# A minibinder against a gastropod CB1 cannabinoid receptor-interacting protein 1

The most distinctive residue at this site is a loop tryptophan, which offers a broad ring for packing and an NH for hydrogen bonding. Beside it lies a basic patch of lysines and arginines. The target is CB1 cannabinoid receptor-interacting protein 1 from a gastropod, and the binder is a helical minibinder of 64 residues. All structures and outcomes here are computational predictions, not measurements, so experiments might show different binding effects.

Target sequence: MENFKVTFSIKRQDTDEPVVHKVDGQRFARCHTVKLNVNTTYTINITIRPELVLRGLHIQGEKLEFTRIKPDKIEDDGSRFQAAWTSTGCTINKSGDRKDIVVLLEFDNLITMTTSIQVKFYEDKESNHAKWGNPLHTIEYDCGVKEGQTFVDIIKEKYF

Starting binder: NQQQQQQQLQEEEQDLAMLREIMRYFRRALRRGASADELEDIASDYMVVLEFYMRRRARRLAQQ

Structure prediction before any mutation:
Amino acid sequence: MENFKVTFSIKRQDTDEPVVHKVDGQRFARCHTVKLNVNTTYTINITIRPELVLRGLHIQGEKLEFTRIKPDKIEDDGSRFQAAWTSTGCTINKSGDRKDIVVLLEFDNLITMTTSIQVKFYEDKESNHAKWGNPLHTIEYDCGVKEGQTFVDIIKEKYF
Amino acid sequence: NQQQQQQQLQEEEQDLAMLREIMRYFRRALRRGASADELEDIASDYMVVLEFYMRRRARRLAQQ
Repeated sequence: MENFKVTFSIKRQDTDEPVVHKVDGQRFARCHTVKLNVNTTYTINITIRPELVLRGLHIQGEKLEFTRIKPDKIEDDGSRFQAAWTSTGCTINKSGDRKDIVVLLEFDNLITMTTSIQVKFYEDKESNHAKWGNPLHTIEYDCGVKEGQTFVDIIKEKYF
Repeated sequence: NQQQQQQQLQEEEQDLAMLREIMRYFRRALRRGASADELEDIASDYMVVLEFYMRRRARRLAQQ
């Protein structure tokens, strides 16, 4: 079983501020809800440790162009990738509801990782409402791939 | 240290300002007859920020 760690971060592109999240407990399918605005561009950062080649990045079915960012330290054994994503076509949530956005990562040898992020979408003009919560700096995934397997097992998921 | 404590107090003040903003929004939602689901969402936002503030304050006071 090959083990590696993936981190995912999301910030507003215009302000460079992290989005916020809240713990929803047992009210919904997932414990954490991330707050996003519709029609808003976000900067996506992905790190992978130890280093792997990223072949594809999709959010809500949209394939994104991404660039590899050089590590700050020579002994850093990870890789970092950055992309821009715009929440085009996303609609605001009905009161009391949550939606998922699907993130797909493609690696070498047809290995794929799929994860869902539970989200509440807010109107662009209601930016204060989307800020009511705790800053979300990163989502960390402990990942594994068994021999012969083409999909990634997510062993553990933590919000920071 | 005094600089660290001043930064923590500023963060707590921002939390308190956010709590006041959420409560104003909640009161407006009540006046316009918002649904129970909408009111619950706003109240849960208030509780999340309140818990975060309480943890931050407790951590600061433990350092004194």

In the starting model, the binder's first helix surrounds the target's tryptophan, W132, with M18, E21, I22 and Y25. Its second helix presents E40, D41 and D45 to the basic patch, formed by target K22, R27, K35, R98 and K120. Farther along, binder F52 rests on target N134 and P135. Each mutant is built on the working design, the best one so far, and compared with it.

## D to E at position 37

D to E at position 37 is likely a wash. The aspartate, on the second helix, lies against target S95, whereas the glutamate only grazes S95 and G96. Neither forms a salt bridge, so there seems to be no precise charge pairing for the longer side chain to disturb. The working design keeps D37.

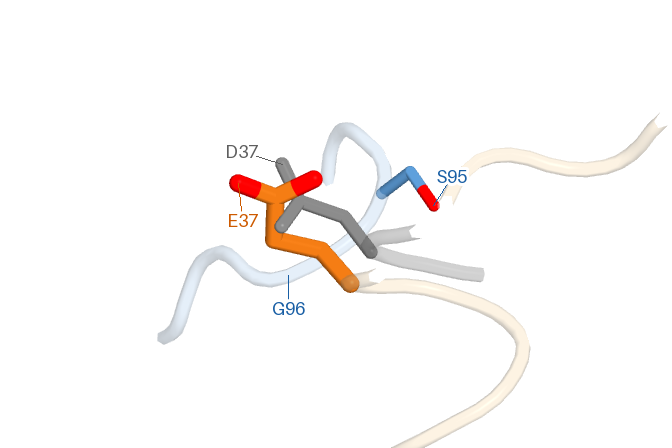
D to E at binder position 37 beside target S95 and G96, with the old side chain in gray, the new one in orange and target residues in blue. Dashes in these pictures mark polar contacts in a single prediction; the text counts only contacts that most of the models share.

## D to S at position 45

With S in place of D at position 45, binding is predicted to be weaker than in the working design. D45 sits where the two features of the site meet, forming salt bridges with target K22 and K35 while touching W132. The mutant cannot be placed reliably, so its contacts are unknown. Serine can hydrogen bond, but it is shorter and uncharged, and presumably a poor partner for the lysines. D45 stays.

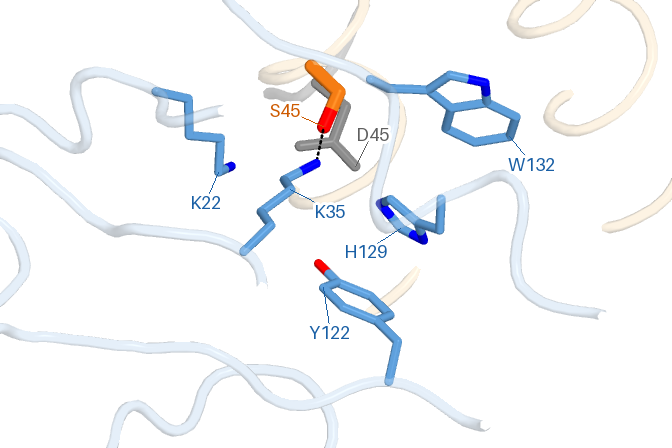
D to S at binder position 45, with target K22, K35, Y122, H129 and W132.

## D to G at position 45

The mutant with D to G at position 45 is expected to bind far more weakly. Again the model settles on no dependable arrangement. Glycine offers nothing to target K22, K35 or W132, and its flexible backbone tends to destabilize a helix, which may explain why it costs more than serine. The mutation is dropped.

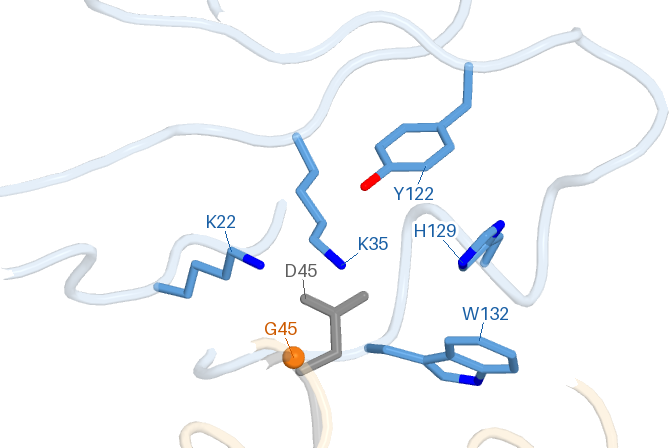
D to G at binder position 45, laid onto the earlier design's pose, with target K22, K35 and W132 among the residues drawn.

## D to L at position 45

Changing D to L at position 45 badly hurts predicted binding, and the mutant's position on the target is uncertain. Leucine suits a helix and could in principle lie against target W132, but it would put a hydrocarbon beside the charged tips of K22 and K35. All three replacements remove the carboxylate, so I read charge as the main requirement. The aspartate is retained.

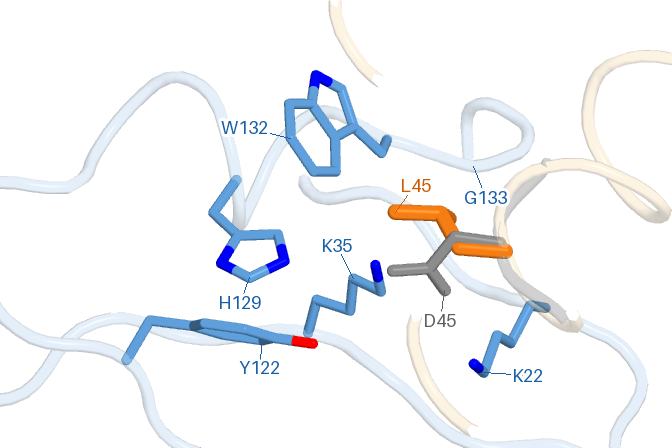
D to L at binder position 45, laid onto the earlier design's pose, with target K22, K35, W132 and G133 among the residues drawn.

## E to L at position 21

E to L at position 21 is likely a major setback. On the first helix, E21 both touches and hydrogen bonds to target N128 and W132. A leucine side chain cannot make those bonds, which is a plausible cause, although the mutant yields no trustworthy complex to inspect. E21 remains.

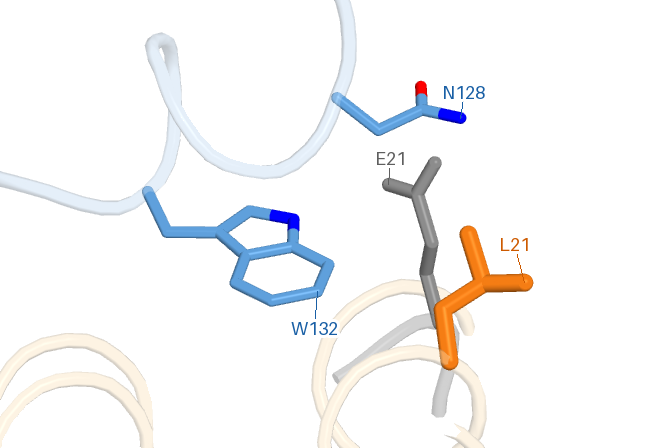
E to L at binder position 21, with target N128 and W132.

## E to Q at position 21

In the mutant with E to Q at position 21, the modelled association is weaker than in the working design. Glutamine keeps the hydrogen bond to target W132 but loses the one to N128, along with the packing against both. The amide has nearly the shape of the carboxylate, but as a neutral group it is a weaker acceptor, and that may account for the loss. It is not carried forward.

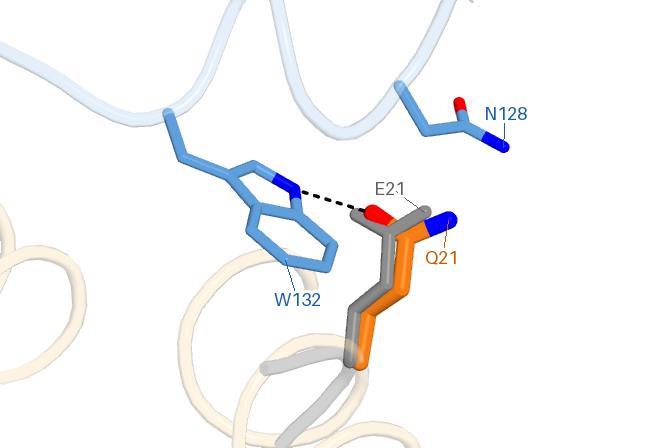
E to Q at binder position 21, with target N128 and W132.

## F to L at position 52

With F to L at position 52, the binder is predicted to bind more strongly. The phenylalanine lies on target N134 and P135, while the leucine touches only N134. Meanwhile, binder V48 picks up a contact with N134, and V49 one with target G133. The smaller side chain may let this stretch of the second helix settle closer to the loop. L52 joins the working design.

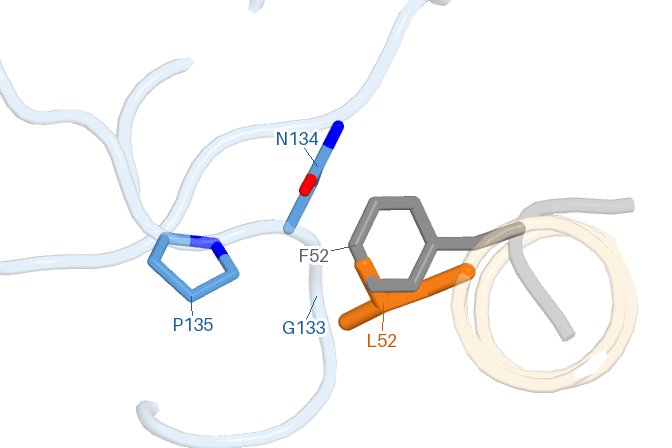
F to L at binder position 52, with target G133, N134 and P135.

## E to V at position 21

The change from E to V at position 21 greatly harms computed binding. Valine only brushes target W132, and the glutamate's hydrogen bonds to W132 and N128 are gone. The second helix feels it too: binder D41 gains a salt bridge to target K22 but loses its bond to the G96 backbone, and V49 leaves G133. As with leucine, a nonpolar side chain seems unable to stand in for the acceptor. The working design is unchanged.

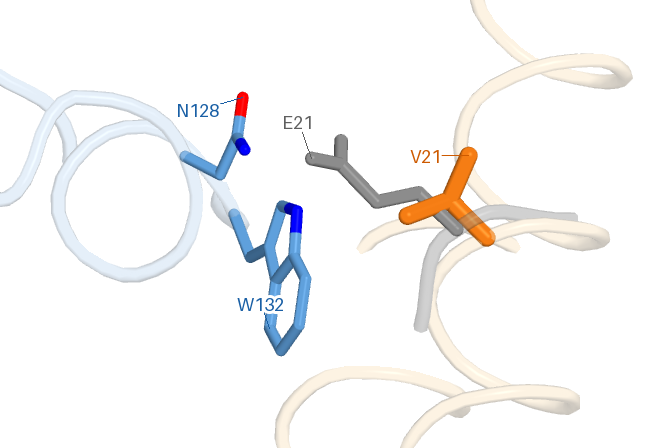
E to V at binder position 21, with target N128 and W132.

## E to G at position 51

E to G at position 51 probably makes little difference to predicted binding. Neither residue has a lasting contact with the target, though others rearrange. Binder L52 reaches target P135 and R55 hydrogen bonds to N134, while V48 and V49 lose their contacts with N134 and G133. Binder D41 trades its bond to the G96 backbone for a salt bridge with K22. These gains and losses may simply cancel, and E51 stays.

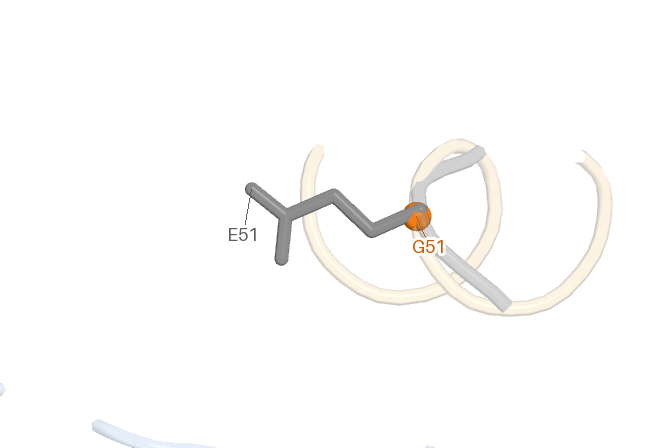
E to G at binder position 51, with no target residue near enough to draw.

## E to R at position 21

With E to R at position 21, the computed interaction is weaker than in the working design. Arginine makes only glancing contact with target W132 and replaces neither of the glutamate's bonds to W132 and N128. That fits its chemistry, since its side chain donates hydrogen bonds and the tryptophan NH needs an acceptor. The long polar replacements at this position cost less than the hydrophobic ones, but none matches glutamate, which is kept.

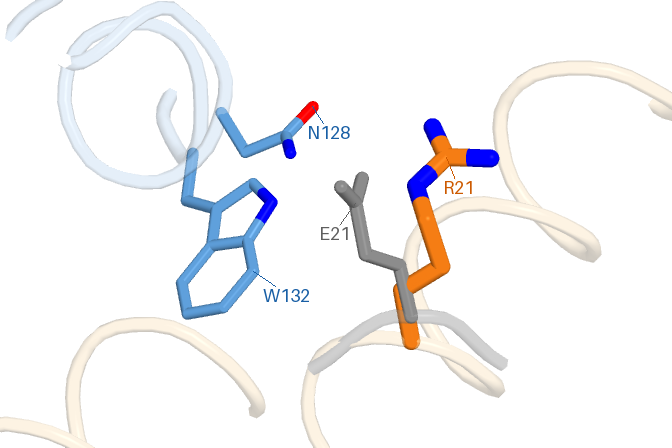
E to R at binder position 21, with target N128 and W132.

## V to P at position 49

The mutant carrying V to P at position 49 is expected to bind much more weakly. The valine rests against target W132 and G133, and the proline holds on to neither. Binder D41 and D45 engage target K22 further, but D41 loses its bond to the G96 backbone. Proline lacks the backbone NH that a helix needs, so distortion of the second helix may matter as much as the lost packing. V49 is retained.

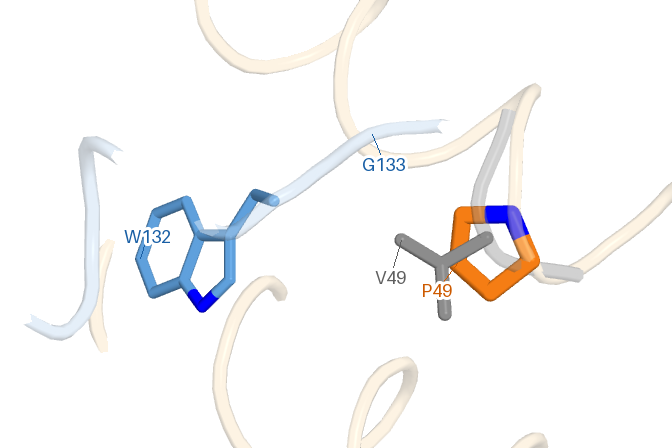
V to P at binder position 49, with target W132 and G133.

## D to A at position 41

Changing D to A at position 41 severely hurts predicted binding. D41 is the hub of the basic patch: it forms salt bridges with target R27, R98 and K120, hydrogen bonds to the G96 backbone, and bonds to K22 through its own backbone. The alanine mutant has no convincing placement. A methyl group would leave that cluster of positive charge without its central counterion, which is the likely explanation. The aspartate stays.

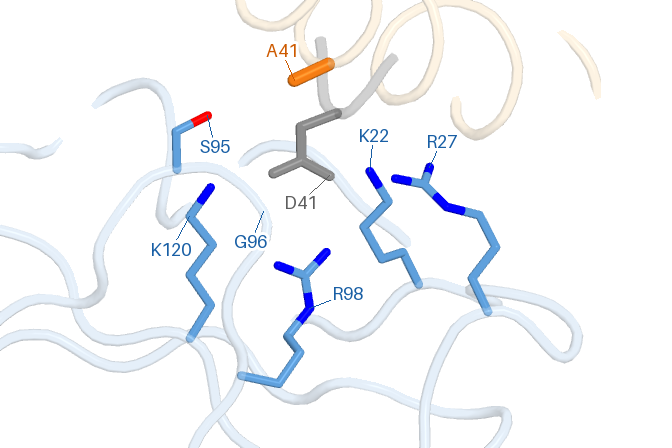
D to A at binder position 41, with target K22, R27, S95, G96, R98 and K120.

## D to T at position 15

D to T at position 15 is likely an improvement. This position is on the first helix, and neither residue makes steady contact with the target. At a distance, binder L52 gains contact with target P135, R55 hydrogen bonds to N134, and V48 lets go of N134. The same shifts appear in the neutral mutant at position 51, so the contacts do not really explain the gain. T15 enters the working design.

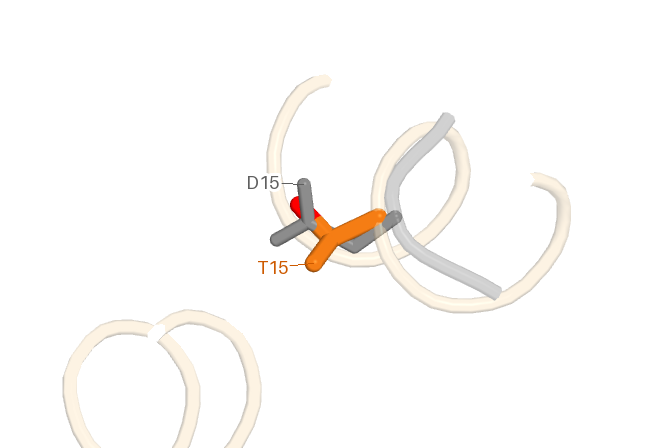
D to T at binder position 15, with no target residue close enough to show.

## M to Q at position 18

In the mutant with M to Q at position 18, predicted binding is about as strong as in the working design. Methionine lies against target K131 and W132, whereas glutamine hydrogen bonds to the K131 backbone. Binder V48 also regains its contact with target N134. This edge of the tryptophan site seems to accept a polar bond in exchange for packing, and M18 is left in place.

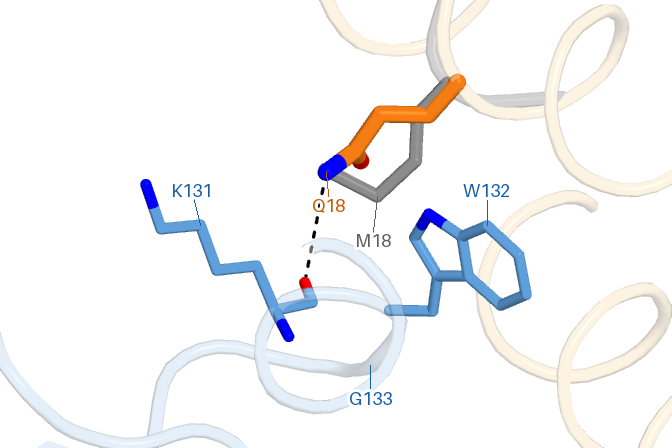
M to Q at binder position 18, with target K131, W132 and G133.

## V to N at position 48

With V to N at position 48, the binder is modelled to bind more strongly. Valine touches target K22 and G133. Asparagine keeps K22, gives up G133, and both contacts V23 and hydrogen bonds to its backbone. An amide suits the exposed backbone of a strand, and this new anchor probably contributes to the gain.

Elsewhere, binder S44 gains a hydrogen bond to target D24, and D37 touches G96 and bonds through its backbone to R27. Binder E21 no longer rests against target N128, nor L52 against P135. N48 is carried forward.

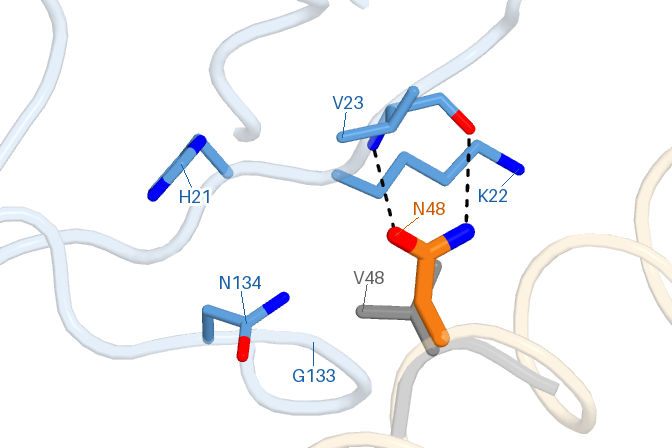
V to N at binder position 48, with target H21, K22, V23, G133 and N134.

## M to E at position 54

The change from M to E at position 54 hurts predicted binding. Neither side chain has a persistent contact with the target, so the interface offers no explanation. The new charge might disturb the binder's own packing, but that is a guess. M54 stays.

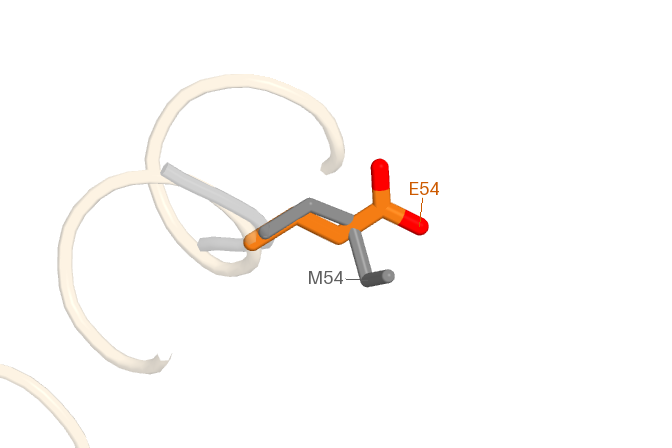
M to E at binder position 54, with no target residue within drawing distance.

## The final design

The best design combines F to L at position 52, D to T at position 15 and V to N at position 48. It is predicted to bind far better than the starting binder, and its interface is modelled with confidence.

Final binder: NQQQQQQQLQEEEQTLAMLREIMRYFRRALRRGASADELEDIASDYMNVLELYMRRRARRLAQQ

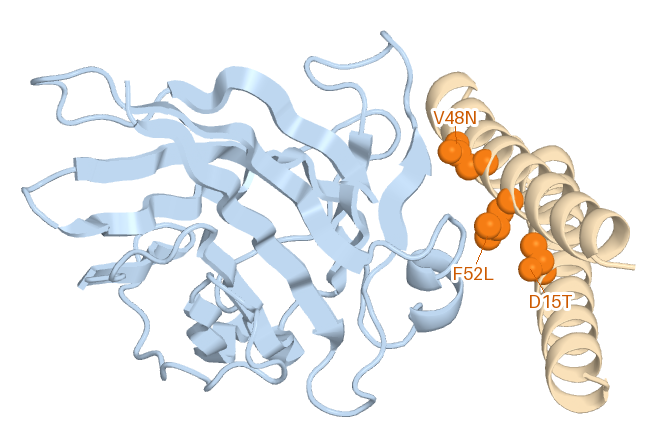
The whole final complex, with the target in pale blue, the binder in pale orange and the side chains that differ from the start as orange spheres.

## What this target wants from a binder

The predictions favor carboxylates facing the basic patch. Binder D41 serves target R27, R98 and K120, and D45 serves K22 and K35; every uncharged replacement tried at these positions fares worse. E40 also pairs with R27, though its contribution is untested.

Around target W132, the models favor a hydrogen bond acceptor, best of all glutamate, at binder position 21, with packing from M18, I22, Y25 and V49. Position 18 also tolerates glutamine. Along the second helix, they prefer asparagine to valine at 48, where it reaches the target V23 backbone, and leucine to phenylalanine at 52, although L52 has no steady contact in the final model.

They argue against hydrophobic residues at 21 and 45, arginine at 21, glycine at 45 and proline at 49. Positions away from the interface deserve care too, since threonine at 15 is favored and glutamate at 54 disfavored for reasons the contacts do not reveal.